The target was a sesquiterpene synthase from the lamiids, a group of flowering plants; the sequence used may be just one domain of it. Its binding site spanned helices and neighbouring loops, with a mixture of aromatic, aliphatic and polar side chains.

Target sequence: MLDRLLILEVASIESEWLRVTLHKWLDDEYCPEDTNIEISKVAANSYYKSLVEGETDIGDILLKMASELESISYQDSFHGAFSSANAAVNLIIQRIGQL

The starting design was a 94-residue minibinder that met this site with its first two helices.

Starting sequence: SKERKKEIKELKKKEVEAGDELMKLLEKGDGVDVLEAWEAFNELSDAFNEALHAFQKAAEKGEFSEEDEKEIDEAVRAFLDALRKFDEIIEKLR

All structures and outcomes described here were predicted by a model, and none was measured in an experiment.

## Step 1: E15L and W38F

When it came to E15L and W38F, predicted binding got far worse than in the starting design. The binder's Trp38, on helix 2, had rested against the target's Ile58, Leu62 and Val89 and hydrogen-bonded to its Asn86, while Glu15 on binder helix 1 had only grazed the site. The variant could not be placed reliably. Phenylalanine is smaller than tryptophan and lacks its ring NH, which may have mattered.

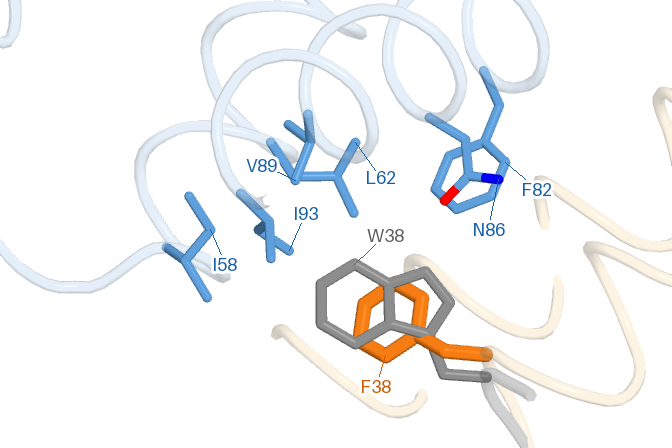
W38F near target Ile58, Leu62, Asn86 and Val89, with the old side chain gray, the new one orange and target residues blue. In every panel, a dashed line is a polar contact in that particular model; the text counts only contacts that most of the models share.

## Step 2: M23E and N42K

Bearing M23E and N42K, the binder was predicted to bind far less strongly, with no dependable bound arrangement. Its Met23 had lain against target Leu63 and Phe82, and its Asn42 had hydrogen-bonded to target Asn86 and Asn90. A carboxylate beside hydrophobic residues could have been costly, as could a long lysine replacing a compact amide.

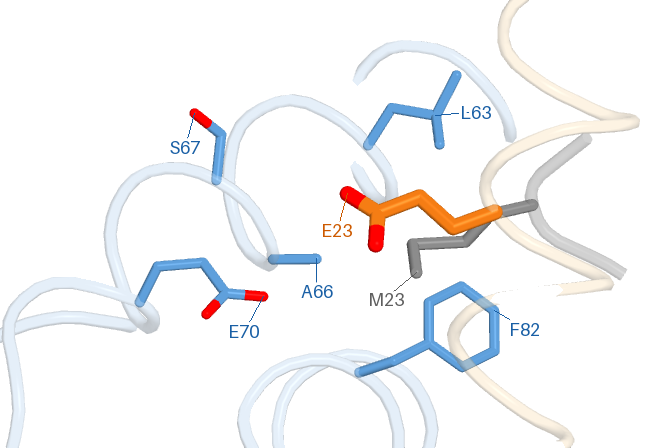
M23E beside target Leu63, Glu70 and Phe82.

## Step 3: K12L and L52F

K12L with L52F was expected to weaken the complex greatly. Binder Lys12 had hydrogen-bonded to the target's loop backbone at Tyr74, Ser77 and His79, and binder Leu52 had touched target Tyr30 and Phe78. A leucine side chain cannot make those bonds, and phenylalanine needs extra room, but the variant's position was too uncertain to say which mattered.

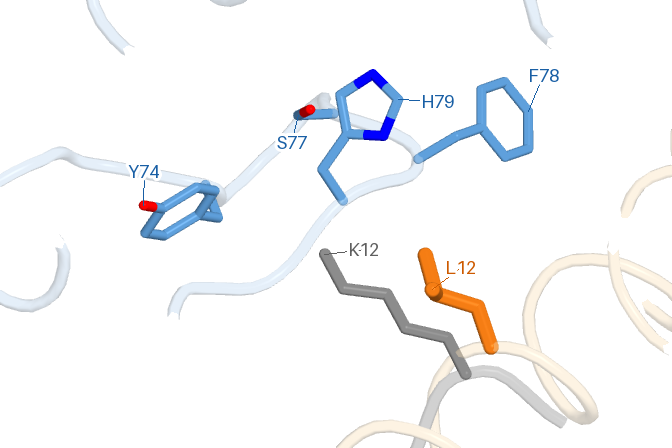
K12L beside target Tyr74, Ser77, Phe78 and His79.

## Step 4: E15M and F41G

Per the model, binding after E15M and F41G moved sharply downward, and no trustworthy complex emerged. Binder Phe41 had covered target Phe82 and Asn86, whereas binder Glu15 had hardly reached target Tyr30 and Ser83. Glycine removes the whole ring and tends to destabilize helices, making F41G the likelier cause.

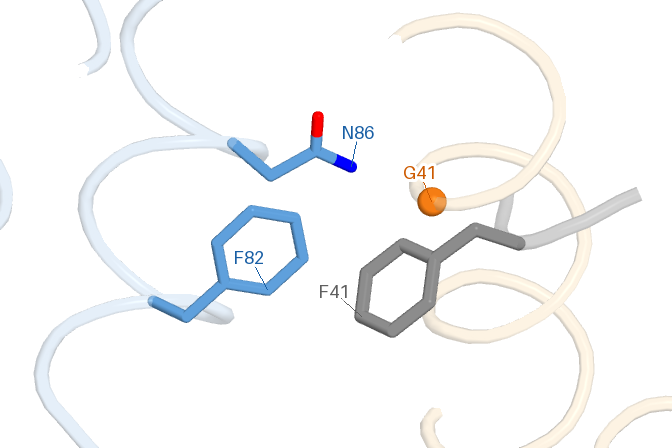
F41G beside target Phe82 and Asn86.

## Step 5: M23L and L52I

According to the prediction, M23L and L52I made the binder worse at holding the target. Binder Leu23 kept target Phe82 but lost target Leu63, perhaps because leucine lacks methionine's reach. Binder Ile52 still met target Tyr30 and Phe78. Elsewhere, binder Lys9 lost its bond to the backbone of target Ser77, and binder Trp38 traded target Leu62 for Ile93.

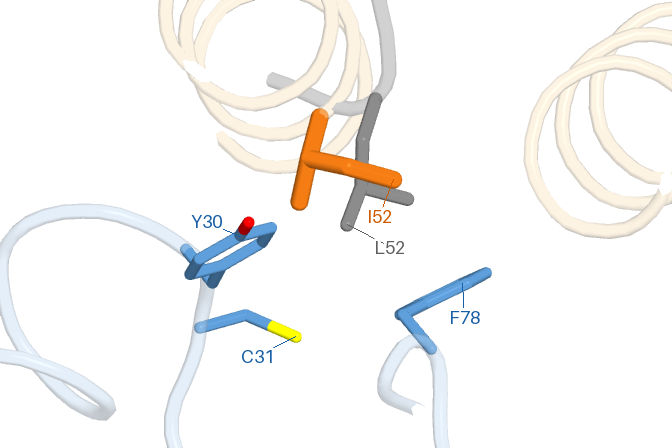
L52I beside target Tyr30, Cys31 and Phe78.

## Step 6: K12L and L52Y

The modelled complex with the K12L and L52Y variant held far less tightly than the best design so far, still the starting one, and its geometry was unresolved. As in step 3, the binder gave up its Lys12 bonds to the target loop and put a ring where its Leu52 had met target Tyr30 and Phe78. A hydroxyl on that ring brought no rescue.

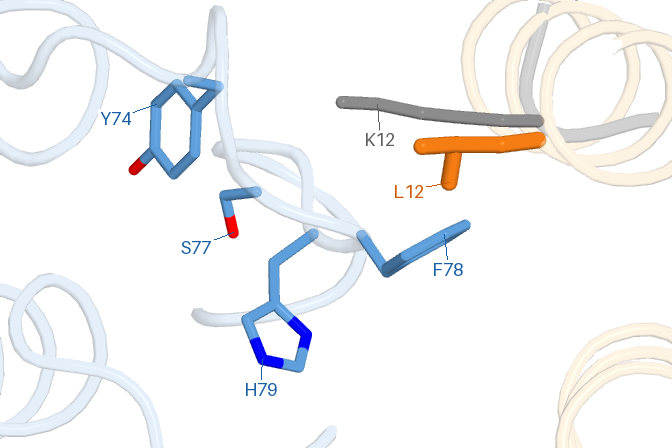
K12L with the target loop residues Tyr74, Ser77, Phe78 and His79.

## Step 7: G19N and F41I

With G19N and F41I, predicted binding got far worse, and the model could not settle on a placement. Binder Gly19 had just brushed target Phe82, so a side chain there may have caused crowding. At binder position 41, branched isoleucine probably replaced the flat ring against target Phe82 and Asn86 poorly.

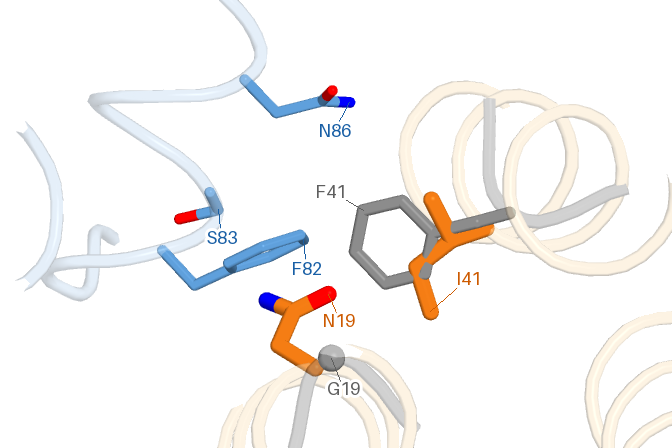
F41I and G19N around target Phe82, Ser83 and Asn86.

## Step 8: G19K and W38R

Carrying G19K and W38R, the binder was computed to bind far less strongly, without a reliable position on the target. Arginine put a charge where binder Trp38 had covered the target's hydrophobic Ile58, Leu62 and Val89, and lysine added another near target Phe82. Shielding either charge from water would probably have been expensive.

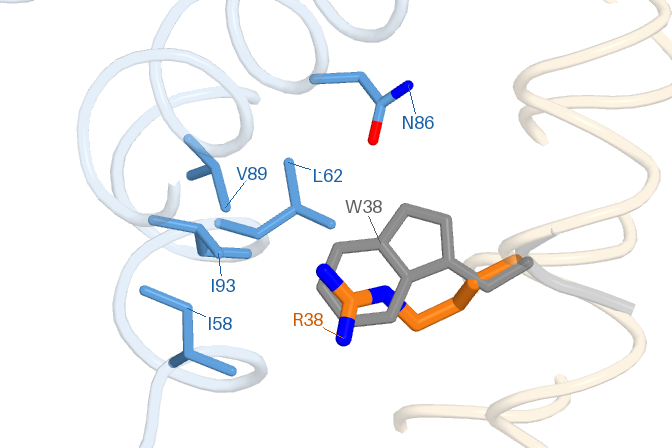
W38R, with the variant laid onto the earlier design's pose, near target Ile58, Leu62, Asn86 and Val89.

## Step 9: M23R and F55W

M23R with F55W was expected to strengthen the complex, and this became the best design so far. Binder Arg23 kept methionine's contacts with target Leu63 and Phe82 and added a salt bridge to target Glu70. Arginine suits such a border because its stem is nonpolar and its tip charged. Binder Trp55 leaned on target Phe78, which the smaller phenylalanine had scarcely reached, and binder Lys12 rearranged its hydrogen bonds. Either change could explain the gain, and both were carried forward.

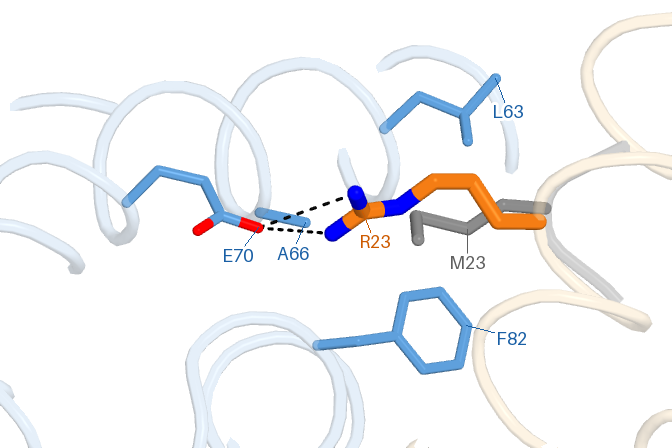
M23R beside target Leu63, Ala66, Glu70 and Phe82.

## Step 10: R23Y and F41S

After R23Y and F41S, modelled binding fell far below the new best design, leaving no credible bound structure. Tyrosine could not reproduce the salt bridge from binder Arg23 to target Glu70. Small, polar serine was also unlikely to cover target Phe82 and Asn86 as binder Phe41 had.

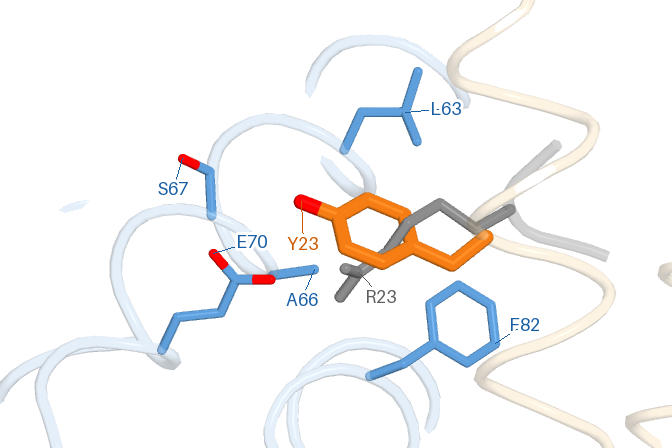
R23Y beside target Leu63, Glu70 and Phe82.

## Step 11: R23N, L26F, E27F and L52P

By the prediction, R23N, L26F, E27F and L52P made the binder far worse at holding the target. Binder Asn23 kept target Phe82 but lost Leu63 and Glu70. Binder Phe26 added target Gly59 and Leu62, while binder Phe27 nearly lost target Leu63. Binder Pro52 still touched target Tyr30 and Phe78, but proline lacks a backbone NH and may have distorted helix 2, whose Trp55 came away from target Phe78.

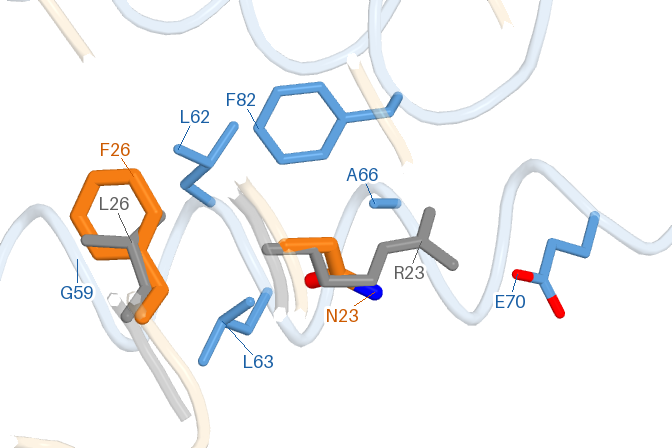
L26F and R23N among target Gly59, Leu62, Leu63, Glu70 and Phe82.

## Step 12: L52M and W55H

The complex with the L52M and W55H variant was predicted to be less tight than the best design so far. Binder Met52 preserved leucine's contacts with target Tyr30 and Phe78, but binder His55 made no lasting contact where tryptophan had reached Phe78. The smaller ring plausibly cost more than a new hydrogen bond from binder Asn49 to target Tyr30 returned.

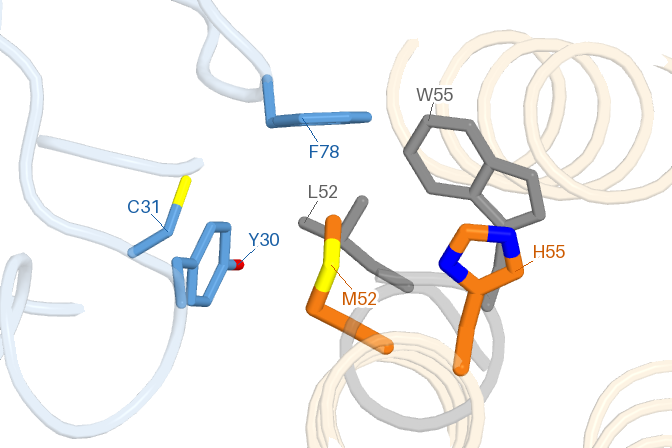
L52M and W55H near target Tyr30, Cys31 and Phe78.

## Step 13: K5Y and F41Y

When it came to K5Y and F41Y, predicted binding got better, and both changes were kept. Binder Lys5 had had no consistent partner, whereas Tyr5 settled against target Phe78, further enclosing that ring. Binder Tyr41 retained phenylalanine's contacts with target Phe82 and Asn86. The added aromatic contact offered the simplest explanation, although neither change was tested alone.

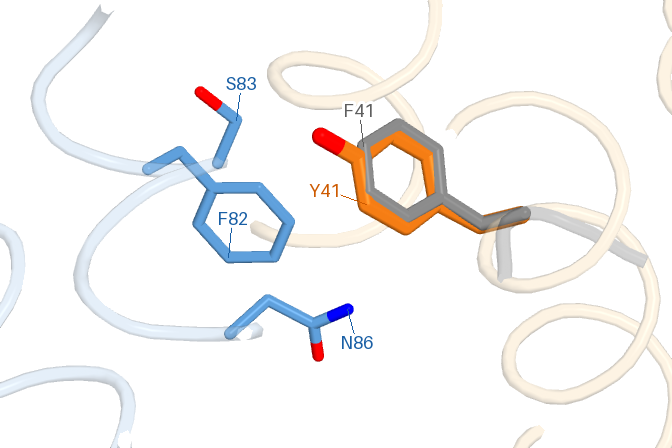
F41Y beside target Phe82, Ser83 and Asn86.

## Step 14: K12S and L22M

Bearing K12S and L22M, the binder was modelled as binding less strongly. Its Ser12 still touched target Phe78 and bonded to that backbone, but lacked lysine's contact with target His79 and bond to target Ser83. Binder Met22 met target Phe82 as leucine had, and binder Phe48 lost target Tyr30. Serine may have filled too little space, or methionine may have shifted the fit.

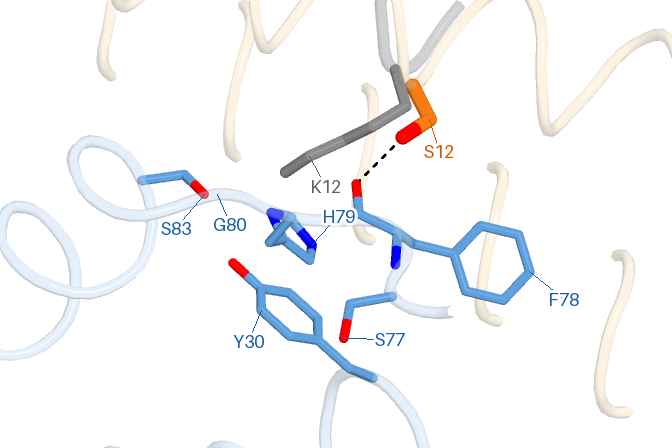
K12S near target Phe78, His79 and Ser83.

## Step 15: E15K, E27N, L52Y and H53R

Together, E15K, E27N, L52Y and H53R were expected to weaken the complex greatly. The local contacts did not explain this: binder Lys15 gained a hydrogen bond to target Tyr30, binder Asn27 kept target Leu63, binder Tyr52 added target Cys31, and binder Arg53 formed a salt bridge with target Glu29. Binder Lys12 also switched partners along the target loop. As in steps 3 and 6, a ring at binder position 52 accompanied a large loss.

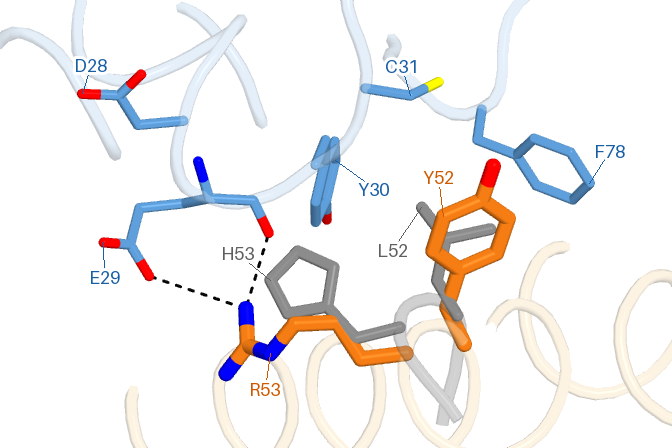
L52Y and H53R near target Glu29, Tyr30, Cys31 and Phe78.

## Step 16: I8R and R23E

Per the model, binding after I8R and R23E moved downward. Binder Glu23 kept target Phe82 but lost Leu63 and the salt bridge to target Glu70, which it may instead have repelled. Binder Arg8 touched target Phe78 as isoleucine had, but the binder's Tyr5 and Lys9 both came off that residue.

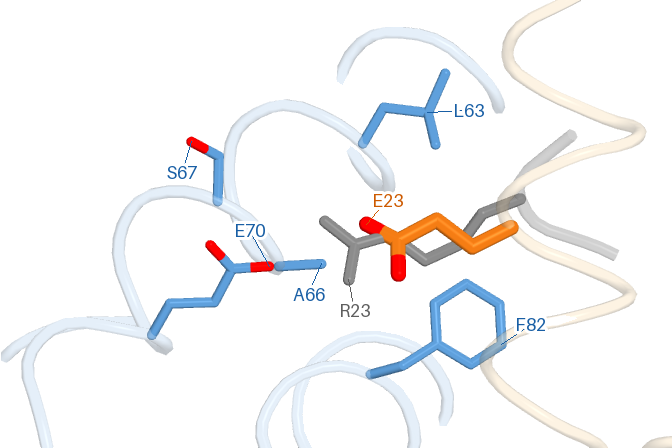
R23E beside target Leu63, Glu70 and Phe82.

## Step 17: I8M, K9R, S45M and N49I

According to the prediction, I8M, K9R, S45M and N49I made the binder better at holding the target, and all four were carried forward. Binder Met8 and Arg9 stayed against target Phe78, and the arginine added hydrogen bonds to the backbone of target Gln75 and Ser77. Binder Met45 reached target Tyr30 and Ser83, where serine had made no stable contact, and binder Ile49 added target Trp25 while keeping Tyr30. Both a firmer grip on the loop and more hydrophobic cover for these rings may have contributed.

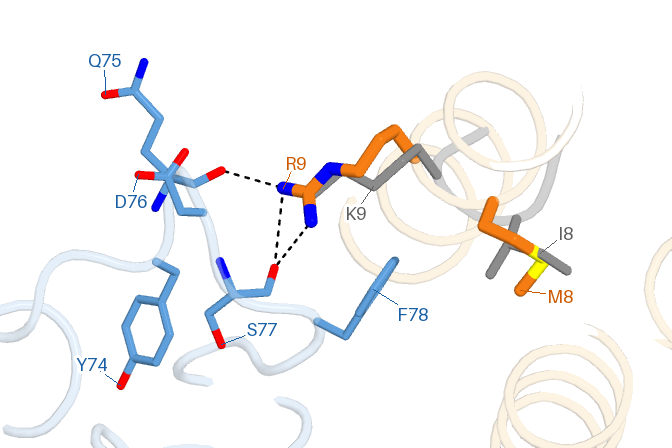
K9R and I8M along target Gln75, Ser77 and Phe78.

## Step 18: M8L and K12L

The complex with the M8L and K12L variant was predicted to be about as tight as the best design so far, and the changes were not kept. Both leucines touched target Phe78, although binder Arg9 no longer lay against it. The bonds from binder Lys12 to the backbone of target Tyr74, Ser77 and His79 vanished, so they seemed dispensable here. That cast suspicion on binder position 52 in steps 3 and 6, though those variants lacked the later changes.

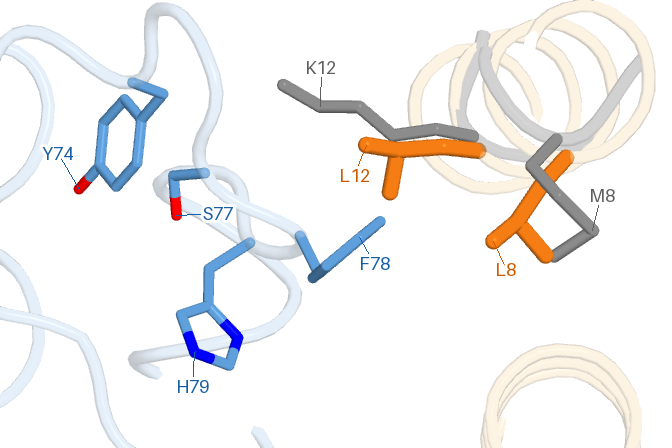
K12L and M8L beside target Tyr74, Ser77, Phe78 and His79.

## Step 19: M45Y and I49V

With M45Y and I49V, predicted binding got worse. Binder Tyr45 kept target Ser83 but exchanged Tyr30 for Trp25, and the shorter binder Val49 left both target rings for Glu29. The binder's Phe48 and Leu52 also lost target Tyr30. Reduced cover of that ring probably outweighed the new contacts, including one to it from binder Gln56.

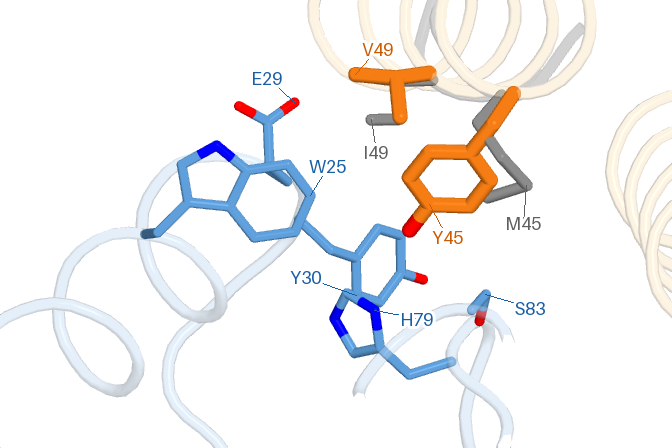
M45Y and I49V near target Trp25, Glu29, Tyr30 and Ser83.

## The final design

The best design overall came from step 17. It combined K5Y, I8M, K9R, M23R, F41Y, S45M, N49I and F55W, and was predicted to bind far better than the start, with a confidently modelled interface.

Final sequence: SKERYKEMRELKKKEVEAGDELRKLLEKGDGVDVLEAWEAYNELMDAFIEALHAWQKAAEKGEFSEEDEKEIDEAVRAFLDALRKFDEIIEKLR

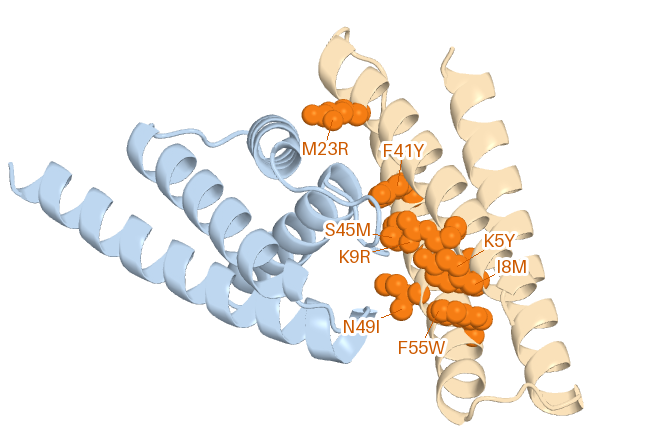
The final complex, with the target pale blue, the binder pale orange and side chains that differ from the start as orange spheres.

## What the predictions favored

The predictions favored surrounding the target's aromatic residues. Target Phe78 was enclosed by binder Tyr5, Met8, Arg9, Lys12, Leu52 and Trp55, and target Phe82 by binder Leu22, Arg23, Leu26 and Tyr41. Target Tyr30 was covered by the binder's hydrophobic Met45, Phe48, Ile49 and Leu52. Binder Trp38 and Asn42 held the helical surface around target Asn86.

Because changes always came in groups, preferences at single binder positions remained inferences. They pointed to tryptophan at 38 and 55, phenylalanine or tyrosine at 41, tyrosine at 5, methionine at 45, isoleucine at 49 and leucine at 52. Arginine suited position 23, facing target Glu70, and position 9, facing the loop backbone, while positions 8 and 12 tolerated leucine in the final design.

The predictions argued against shrinking the binder's rings at 38, 41 or 55, adding a side chain at 19, putting an acid at 23 or lysine at 42, and placing a ring or proline at 52.